The starting design is a nanobody set against a YlxR domain-containing protein from Halarsenatibacteraceae. All structures and outcomes here are computed, so they are unverified predictions rather than measurements.

Target: MSASPLEECAGCGDLRDEIELMRVVNNKGEVKVDPGSDLPGRGIYLCPQVKCLDLACEKNALKQELKVEITDELYESLVEEIKHG

Starting nanobody: EVQLVESGGGLVQAGGSLRLSCAASGRTISTSLVGWFRQAPGKERTFVARITGRGGSTYYADSVKGRFTISRDNAKNTVYLQMNSLKPEDTAIYYCAARTYSASTGYAVYWGQGTQVTVSS

Folding the sequences together gives this model.
């Protein structure tokens, strides 16, 4: 029996170990990637793939869970973080 | 990039102790989520323990809670797994993994090659 901190990708819905996912958090009004799982605030998890970001946007998961509007600037910044930062 | 090297595995009798090290090179893991995982022959990799970045918050699988302790030494860029009261069912290859982010490489997860732990009765 193993206990795993499985989290669901907000885009594709797959369950994966927390360490394999990108955590995105609204920290004090700023949306950030949280590689240490340290930041307080509302967070979601995504596979680090643009497809999964796009699916999450289609579902309004970022707006609903992070309580922020998804501007073109925010979207492009998340794409950059997925590709190479 | 980041290379992770596990060490400290070996053969130990039940009830014994081992301390595993996960030493990082290339980049600091001081702000990274770091986890230990293990894989017994013919089984899937399973979670053992993890430690968050700055906060140092720990979380353990139920099967090891109270016996294993994960810790971090940022001066040495190393994460440890202290394993006490070892049981034969702890026998596995132990892997560490670090979740990192930088402006130059973006989000990345690095895995070590693993270290064998064998607990004999």
């Amino acid at each position: 029996m193993s206990a795993s901190p499985l989290e669901e990708c907000a885009g594709c819905g797959d369950l994966r170990d927390e360490i394999e996912l990108m955590r995105v958090v609204n920290n004090k009004g700023e949306v950030k990637v949280d590689p240490g799982s340290d930041l307080p605030g509302r967070g979601i998890y995504l596979c680090p793939q643009v497809k999964c970001l796009d699916l999450a946007c289609e579902k309004n998961a970022l707006k609903q869970e992070l309580k922020v509007e998804i501007t073109d600037e925010l979207y492009e910044s998340l794409v950059e973080e997925i590709k190479h930062g | 990039e980041v290379q992770l090297v596990e060490s400290g595995g070996g053969l130990v009798q039940a009830g014994g102790s081992l301390r595993l090290s996960c030493a990082a090179s290339g980049r600091t893991i001081s702000t990274s989520l770091v986890g230990w995982f293990r894989q017994a022959p013919g089984k899937e990799r399973t979670f053992v323990a993890r430690i968050t970045g700055r906060g140092g918050s720990t979380y353990y699988a139920d099967s090891v809670k109270g016996r294993f302790t994960i810790s971090r030494d940022n001066a040495k860029n190393t994460v440890y797994l202290q394993m006490n009261s070892l049981k034969p069912e702890d026998t596995a290859i132990y892997y560490c993994a670090a979740r990192t982010y930088s402006a130059s490489t973006g989000y990345a997860v690095y895995w070590g090659q693993g270290t064998q732990v064998t607990v004999s009765s």

Numbering runs sequentially along each chain rather than by an antibody scheme. The binder's CDR1 and CDR2 lie along the target's P35–D38 loop, while its framework residues F37 and F47 cover target I19 and P5, respectively. In CDR3, R99 and Y107 hydrogen-bond to the target's backbone. Each step mutates the template, meaning the best binder so far, and is compared with it.

Step 1. Binder L33 packs against target E18, I19 and G36, while A103 has no steady partner. What does L33Y+A103L do?

Prediction: Binding is about unchanged, and the template stays. Y33 adds a hydrogen bond to target E18, but CDR2 loses backbone bonds to target D38, which may cancel the benefit.

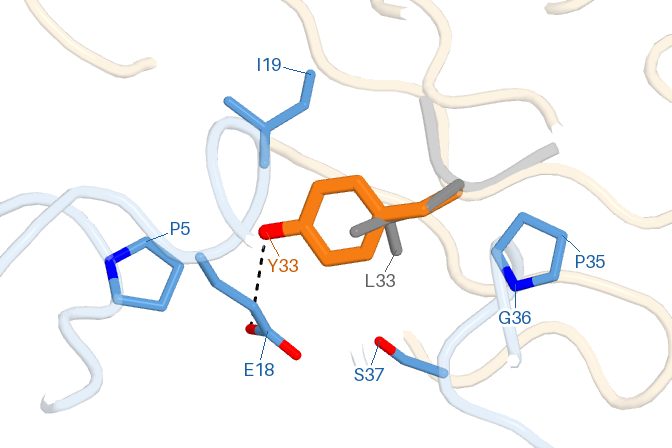
L33Y near target E18, I19 and G36, with the old side chain gray, the new one orange and target residues blue, as in all close-ups. Throughout, dashed lines are the polar contacts of just the one model drawn; only those that persist from model to model count as bonds in the text.

Step 2. Binder T31 grazes the target's P35–D38 loop, G35 grazes target I19, and A103 is free. How does T31N+G35S+A103Q compare?

Prediction: It scores level with the template and is not kept. None of the new side chains makes a firm contact.

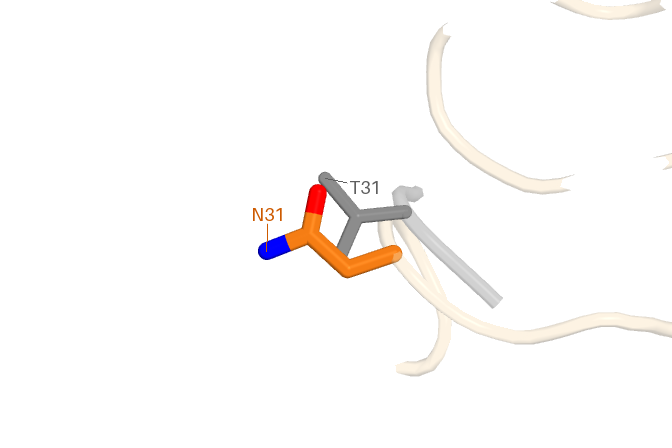
T31N, with no target residue close enough to draw.

Step 3. Binder T100 lightly touches target P35, T105 target H84 and G85, and V109 target I19 and E20. What follows from T100V+T105V+A109 in place of V109, that is, T100V+T105V+V109A?

Prediction: Predicted affinity holds steady, as does the template. A109 packs on target E20 and binder A97 reaches target I19, but neither new valine finds a firm partner.

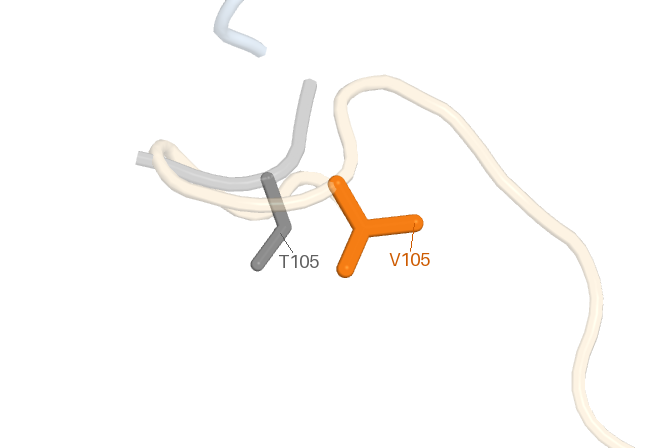
T105V, with the old binder laid onto the new pose and no target residue close enough to draw.

Step 4. Binder L33 and G53 hold the target's P35–D38 loop, and R99 hydrogen-bonds to the target backbone at E18, L21, D34 and P35. What about L33A+G53E+R99T?

Prediction: A large predicted loss, with no reliable docking. Three anchors change together, so none can be singled out.

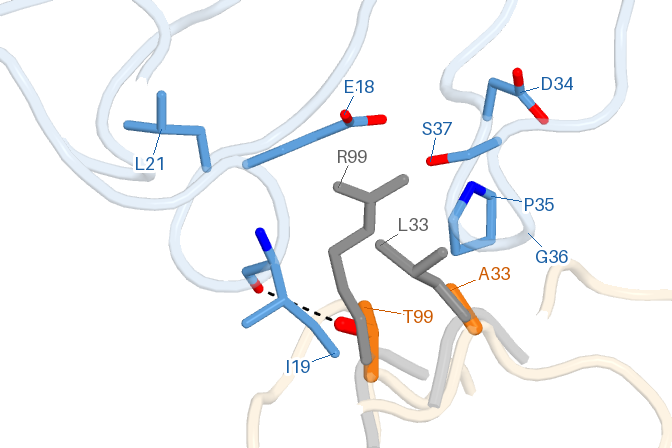
R99T and L33A near target E18, I19, L21 and D34–S37.

Step 5. The backbone of binder G53 bonds to target G36 and D38. How does G53Y alone fare?

Prediction: It is predicted to bind worse, and its placement is uncertain. This close backbone approach probably needs glycine's small size or flexibility.

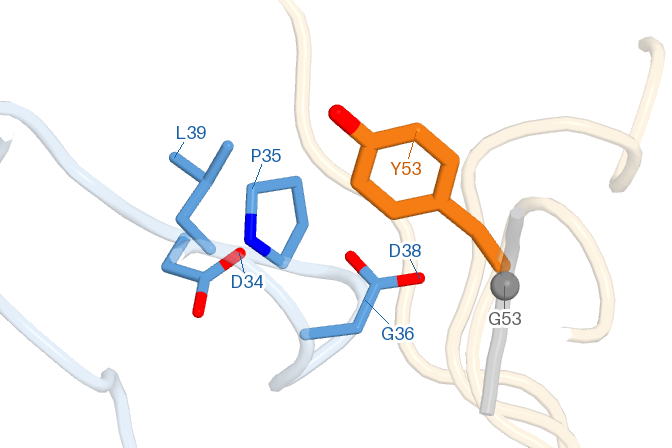
G53Y near target G36, D38 and L39.

Step 6. Binder T52 skims target G36–D38, and T100 skims target P35. What is the effect of T52N+T100V?

Prediction: The pair scores below the template. No dependable pose emerges, so contacts cannot explain why.

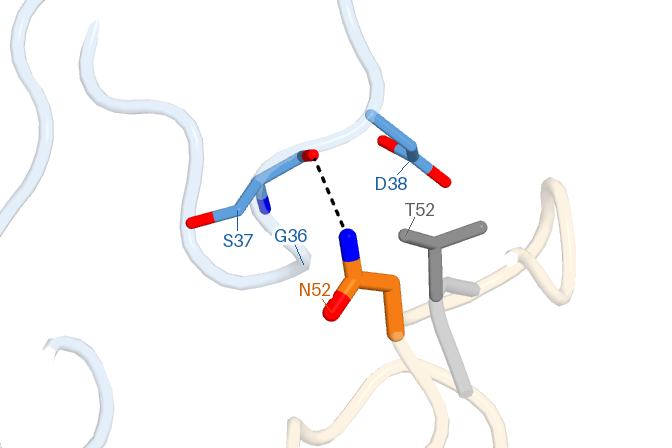
T52N beside target G36, S37 and D38.

Step 7. Binder L33 and G35 both face target I19, while G106 brushes target E81, H84 and G85. What happens with L33F+G35L+G106V?

Prediction: Predicted affinity falls, and the pose becomes uncertain. All three residues grow, so crowding is a plausible cause.

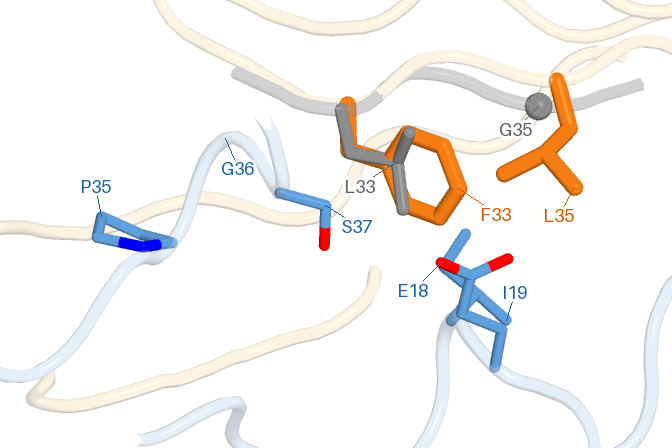
L33F and G35L near target E18, I19 and P35.

Step 8. Binder R50 forms a salt bridge with target E18, which L33 and R99 also contact. How does L33K+R50N+R99V score?

Prediction: Below the template, without a trustworthy pose. Removing both arginines from this acidic surface may contribute.

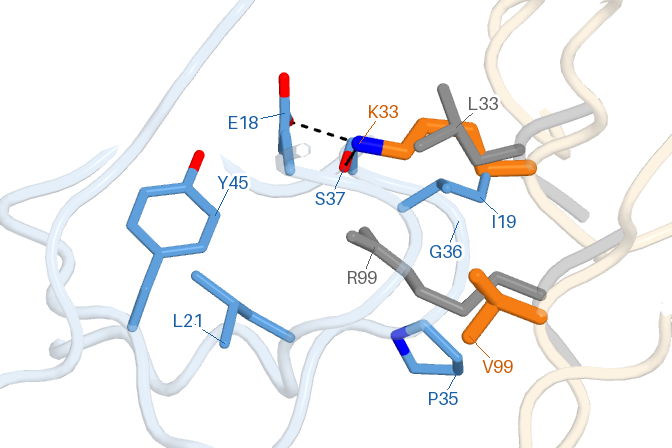
R99V and L33K near target E18, I19, L21 and P35.

Step 9. Binder V109 only grazes target I19 and E20. What does V109A do alone?

Prediction: It is predicted to boost binding greatly and becomes the template. A109 packs on both residues, and binder T31 gains a backbone bond to target G36. The smaller side chain probably lets the binder settle closer. In step 3, the accompanying mutations may have masked this benefit.

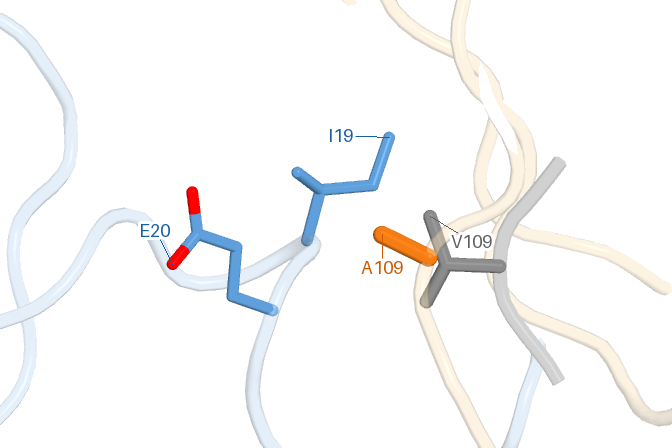
V109A beside target I19 and E20.

Step 10. Binder T31 now bonds to target G36, and G56 lightly touches target D38. What comes of T31N+G56S?

Prediction: A predicted gain, and both mutations carry forward. Their own contacts hardly change, but binder R99 gains a salt bridge to target E18 and R54 packs on target D38. The benefit may be indirect and cannot be assigned to either mutation.

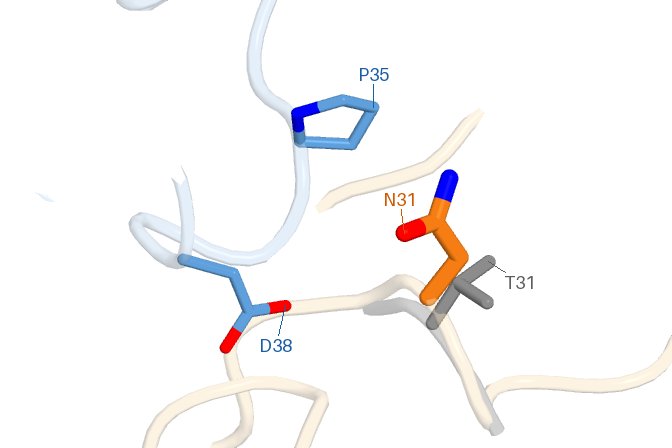
T31N near target P35 and D38.

Step 11. Binder R99 has that salt bridge and its web of backbone bonds, whereas A108 has no steady contact. What does R99N+A108S do?

Prediction: It is predicted to diminish binding. N99 keeps only the bond to target P35, and binder A109 loses its packing on target I19. The thinner network is a likely cause, though S108 may contribute.

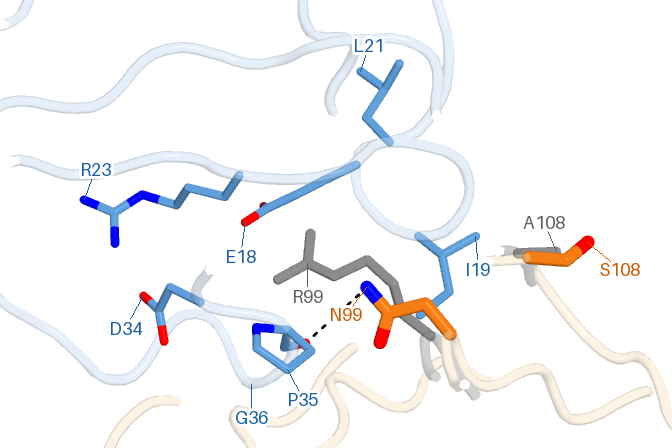
R99N and A108S near target E18, I19, L21 and P35.

Step 12. Binder N31 bonds to target G36, R99 bridges target E18 and P35, and A109 rests on target I19 and E20. How does N31R+R99S+A109G compare?

Prediction: Predicted affinity falls sharply. R31 retains the backbone bond, but S99 and G109 make only glancing contact, probably because they are too short to cover target I19.

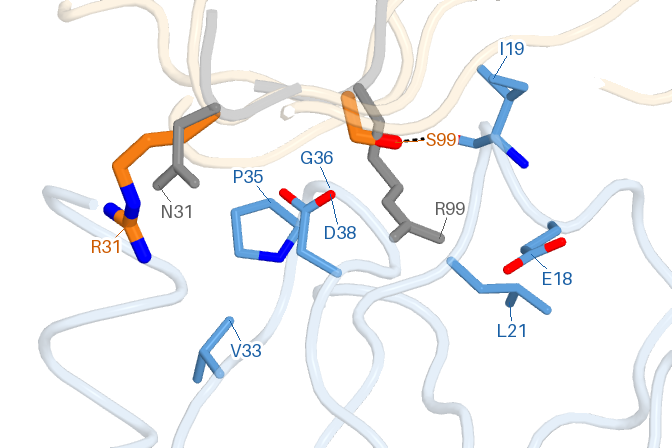
R99S and N31R near target E18, I19, P35 and G36.

Step 13. Binder T52 packs on target S37, R99 retains its network, and Y101 packs on target G85. What about T52S+R99N+Y101S?

Prediction: This is predicted to bind better and becomes the template. S52 hydrogen-bonds to target D38, while N99 packs on target I19 and bonds to the backbone of I19 and L21. S101 makes little contact. Given step 11, asparagine's value seems to depend on its neighbours, perhaps on the room left by the tyrosine.

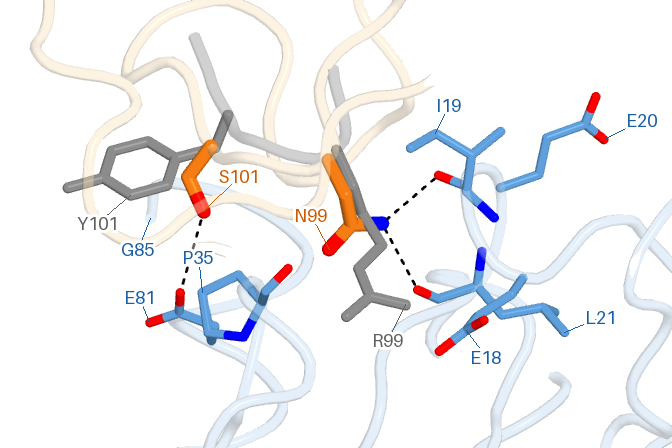
R99N and Y101S near target I19, L21, E81 and G85.

Step 14. Binder S32 brushes target P35 and G36, and A109 packs on target I19 and E20. What follows from S32H+A109T?

Prediction: It scores far below the template. H32 packs on target P35 and T109 bonds to the backbone of target I19, but binder N99 loses its hold on target I19 and L21. Threonine is branched like the original valine and may crowd the site, although H32 could share the blame.

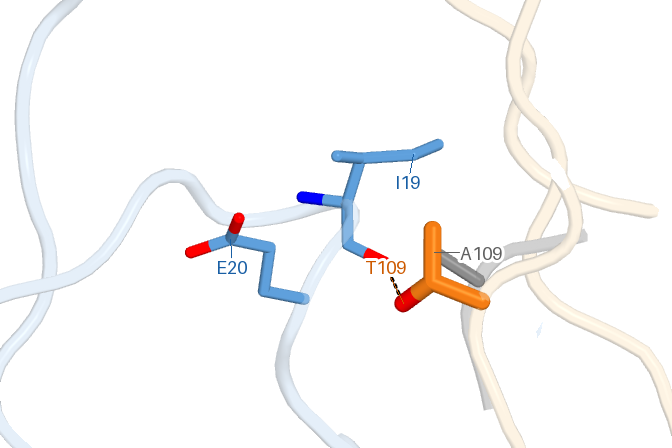
A109T beside target I19 and E20.

Step 15. Binder L33 still packs on target E18, I19 and G36. What does L33Y do alone on this template?

Prediction: A large predicted loss. Y33 preserves those contacts and again hydrogen-bonds to target E18, so the contacts do not explain the drop. Step 1 was neutral, but had a different template and a second mutation.

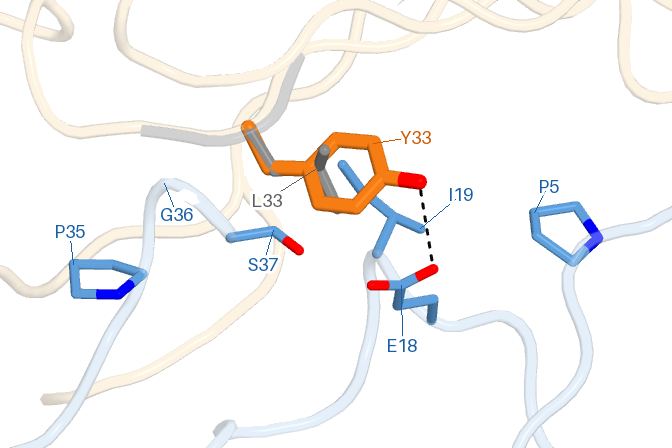
L33Y near target E18, I19, P35 and G36.

Step 16. Binder Y107 packs among target M22, V33, P35, P48, E81 and I82. How does Y107F fare?

Prediction: It is predicted to bind worse. F107 keeps the backbone bond to target I82 but stops packing on target V33, E81 and I82, and binder N99 loses its bond to target I19. The hydroxyl may help seat the ring.

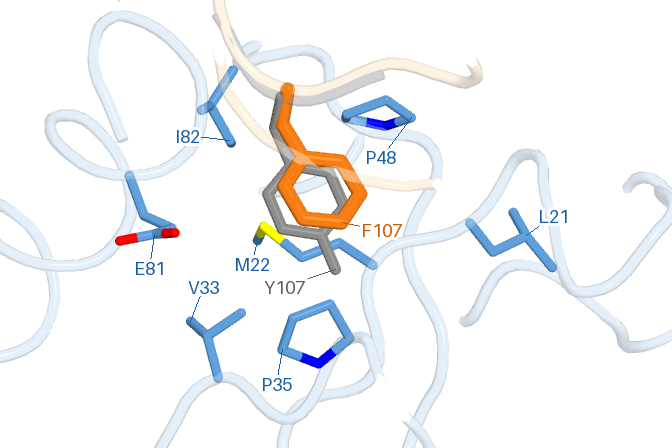
Y107F among target M22, V33, P35, P48, E81 and I82.

Step 17. Binder S52 hydrogen-bonds to target D38, and A103 grazes target K83 and H84. What is the effect of S52P+A103F?

Prediction: Little changes in predicted affinity, so the template stays. P52 gives up the hydrogen bond while F103 packs on target H84 and bonds to it through the backbone, possibly an even trade.

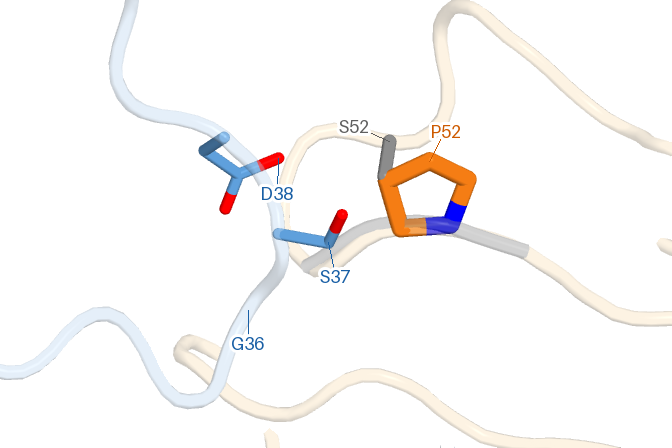
S52P beside target G36, S37 and D38.

Step 18. Binder S101 lightly touches target E81 and G85. What does S101R do?

Prediction: Predicted affinity falls. R101 forms a salt bridge with target E81, yet binder N99 loses its bond to target I19. As in step 13, a bulky residue here may interfere with N99.

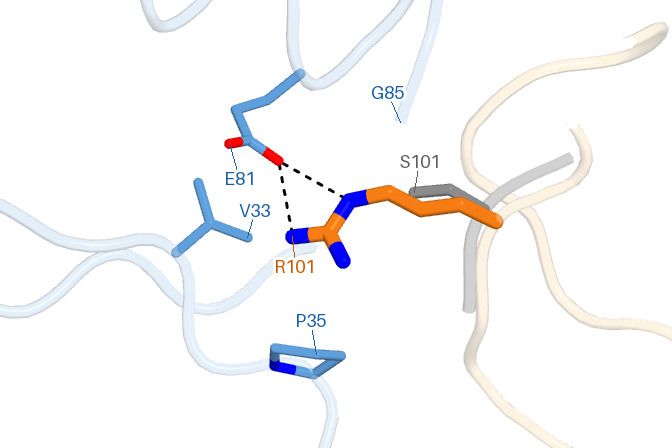
S101R near target V33, P35, E81 and G85.

The best design comes from step 13 and carries T31N+T52S+G56S+R99N+Y101S+V109A. It is predicted to bind far better than the start, with a confidently modelled interface.

Final nanobody: EVQLVESGGGLVQAGGSLRLSCAASGRTISNSLVGWFRQAPGKERTFVARISGRGSSTYYADSVKGRFTISRDNAKNTVYLQMNSLKPEDTAIYYCAANTSSASTGYAAYWGQGTQVTVSS

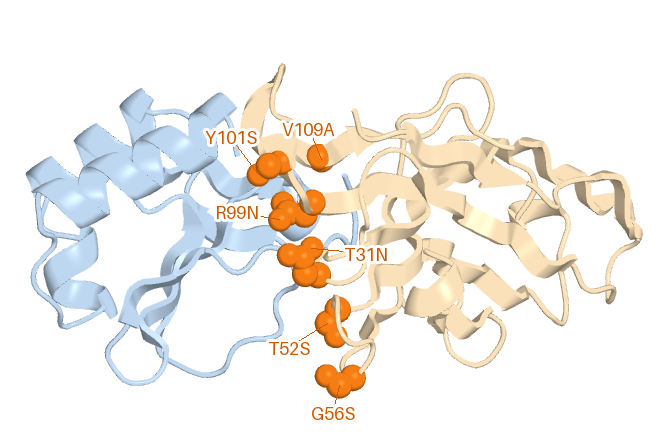
The final complex, with the target pale blue, the binder pale orange and side chains that differ from the start as orange spheres.

The predictions favor a close fit around target I19, supplied by binder L33, F37, N99 and A109. Alanine at binder position 109 is the clearest single improvement, and asparagine at 99 is favored in combination with serines at 52 and 101. The target's P35–D38 loop is best met by backbone hydrogen bonds from binder N31, L33, G53 and R54, with glycine retained at 53. Binder Y107 suits the largely nonpolar patch formed by target M22, V33, P35, P48 and I82 better than phenylalanine does. Binder R50 pairs with target E18, while F47 and Y59 cover target P5.

The predictions argue against extra bulk at binder positions 33, 53, 101 and 109, and against changes that loosen N99 from the target's backbone. A new hydrogen bond or salt bridge does not by itself raise predicted affinity.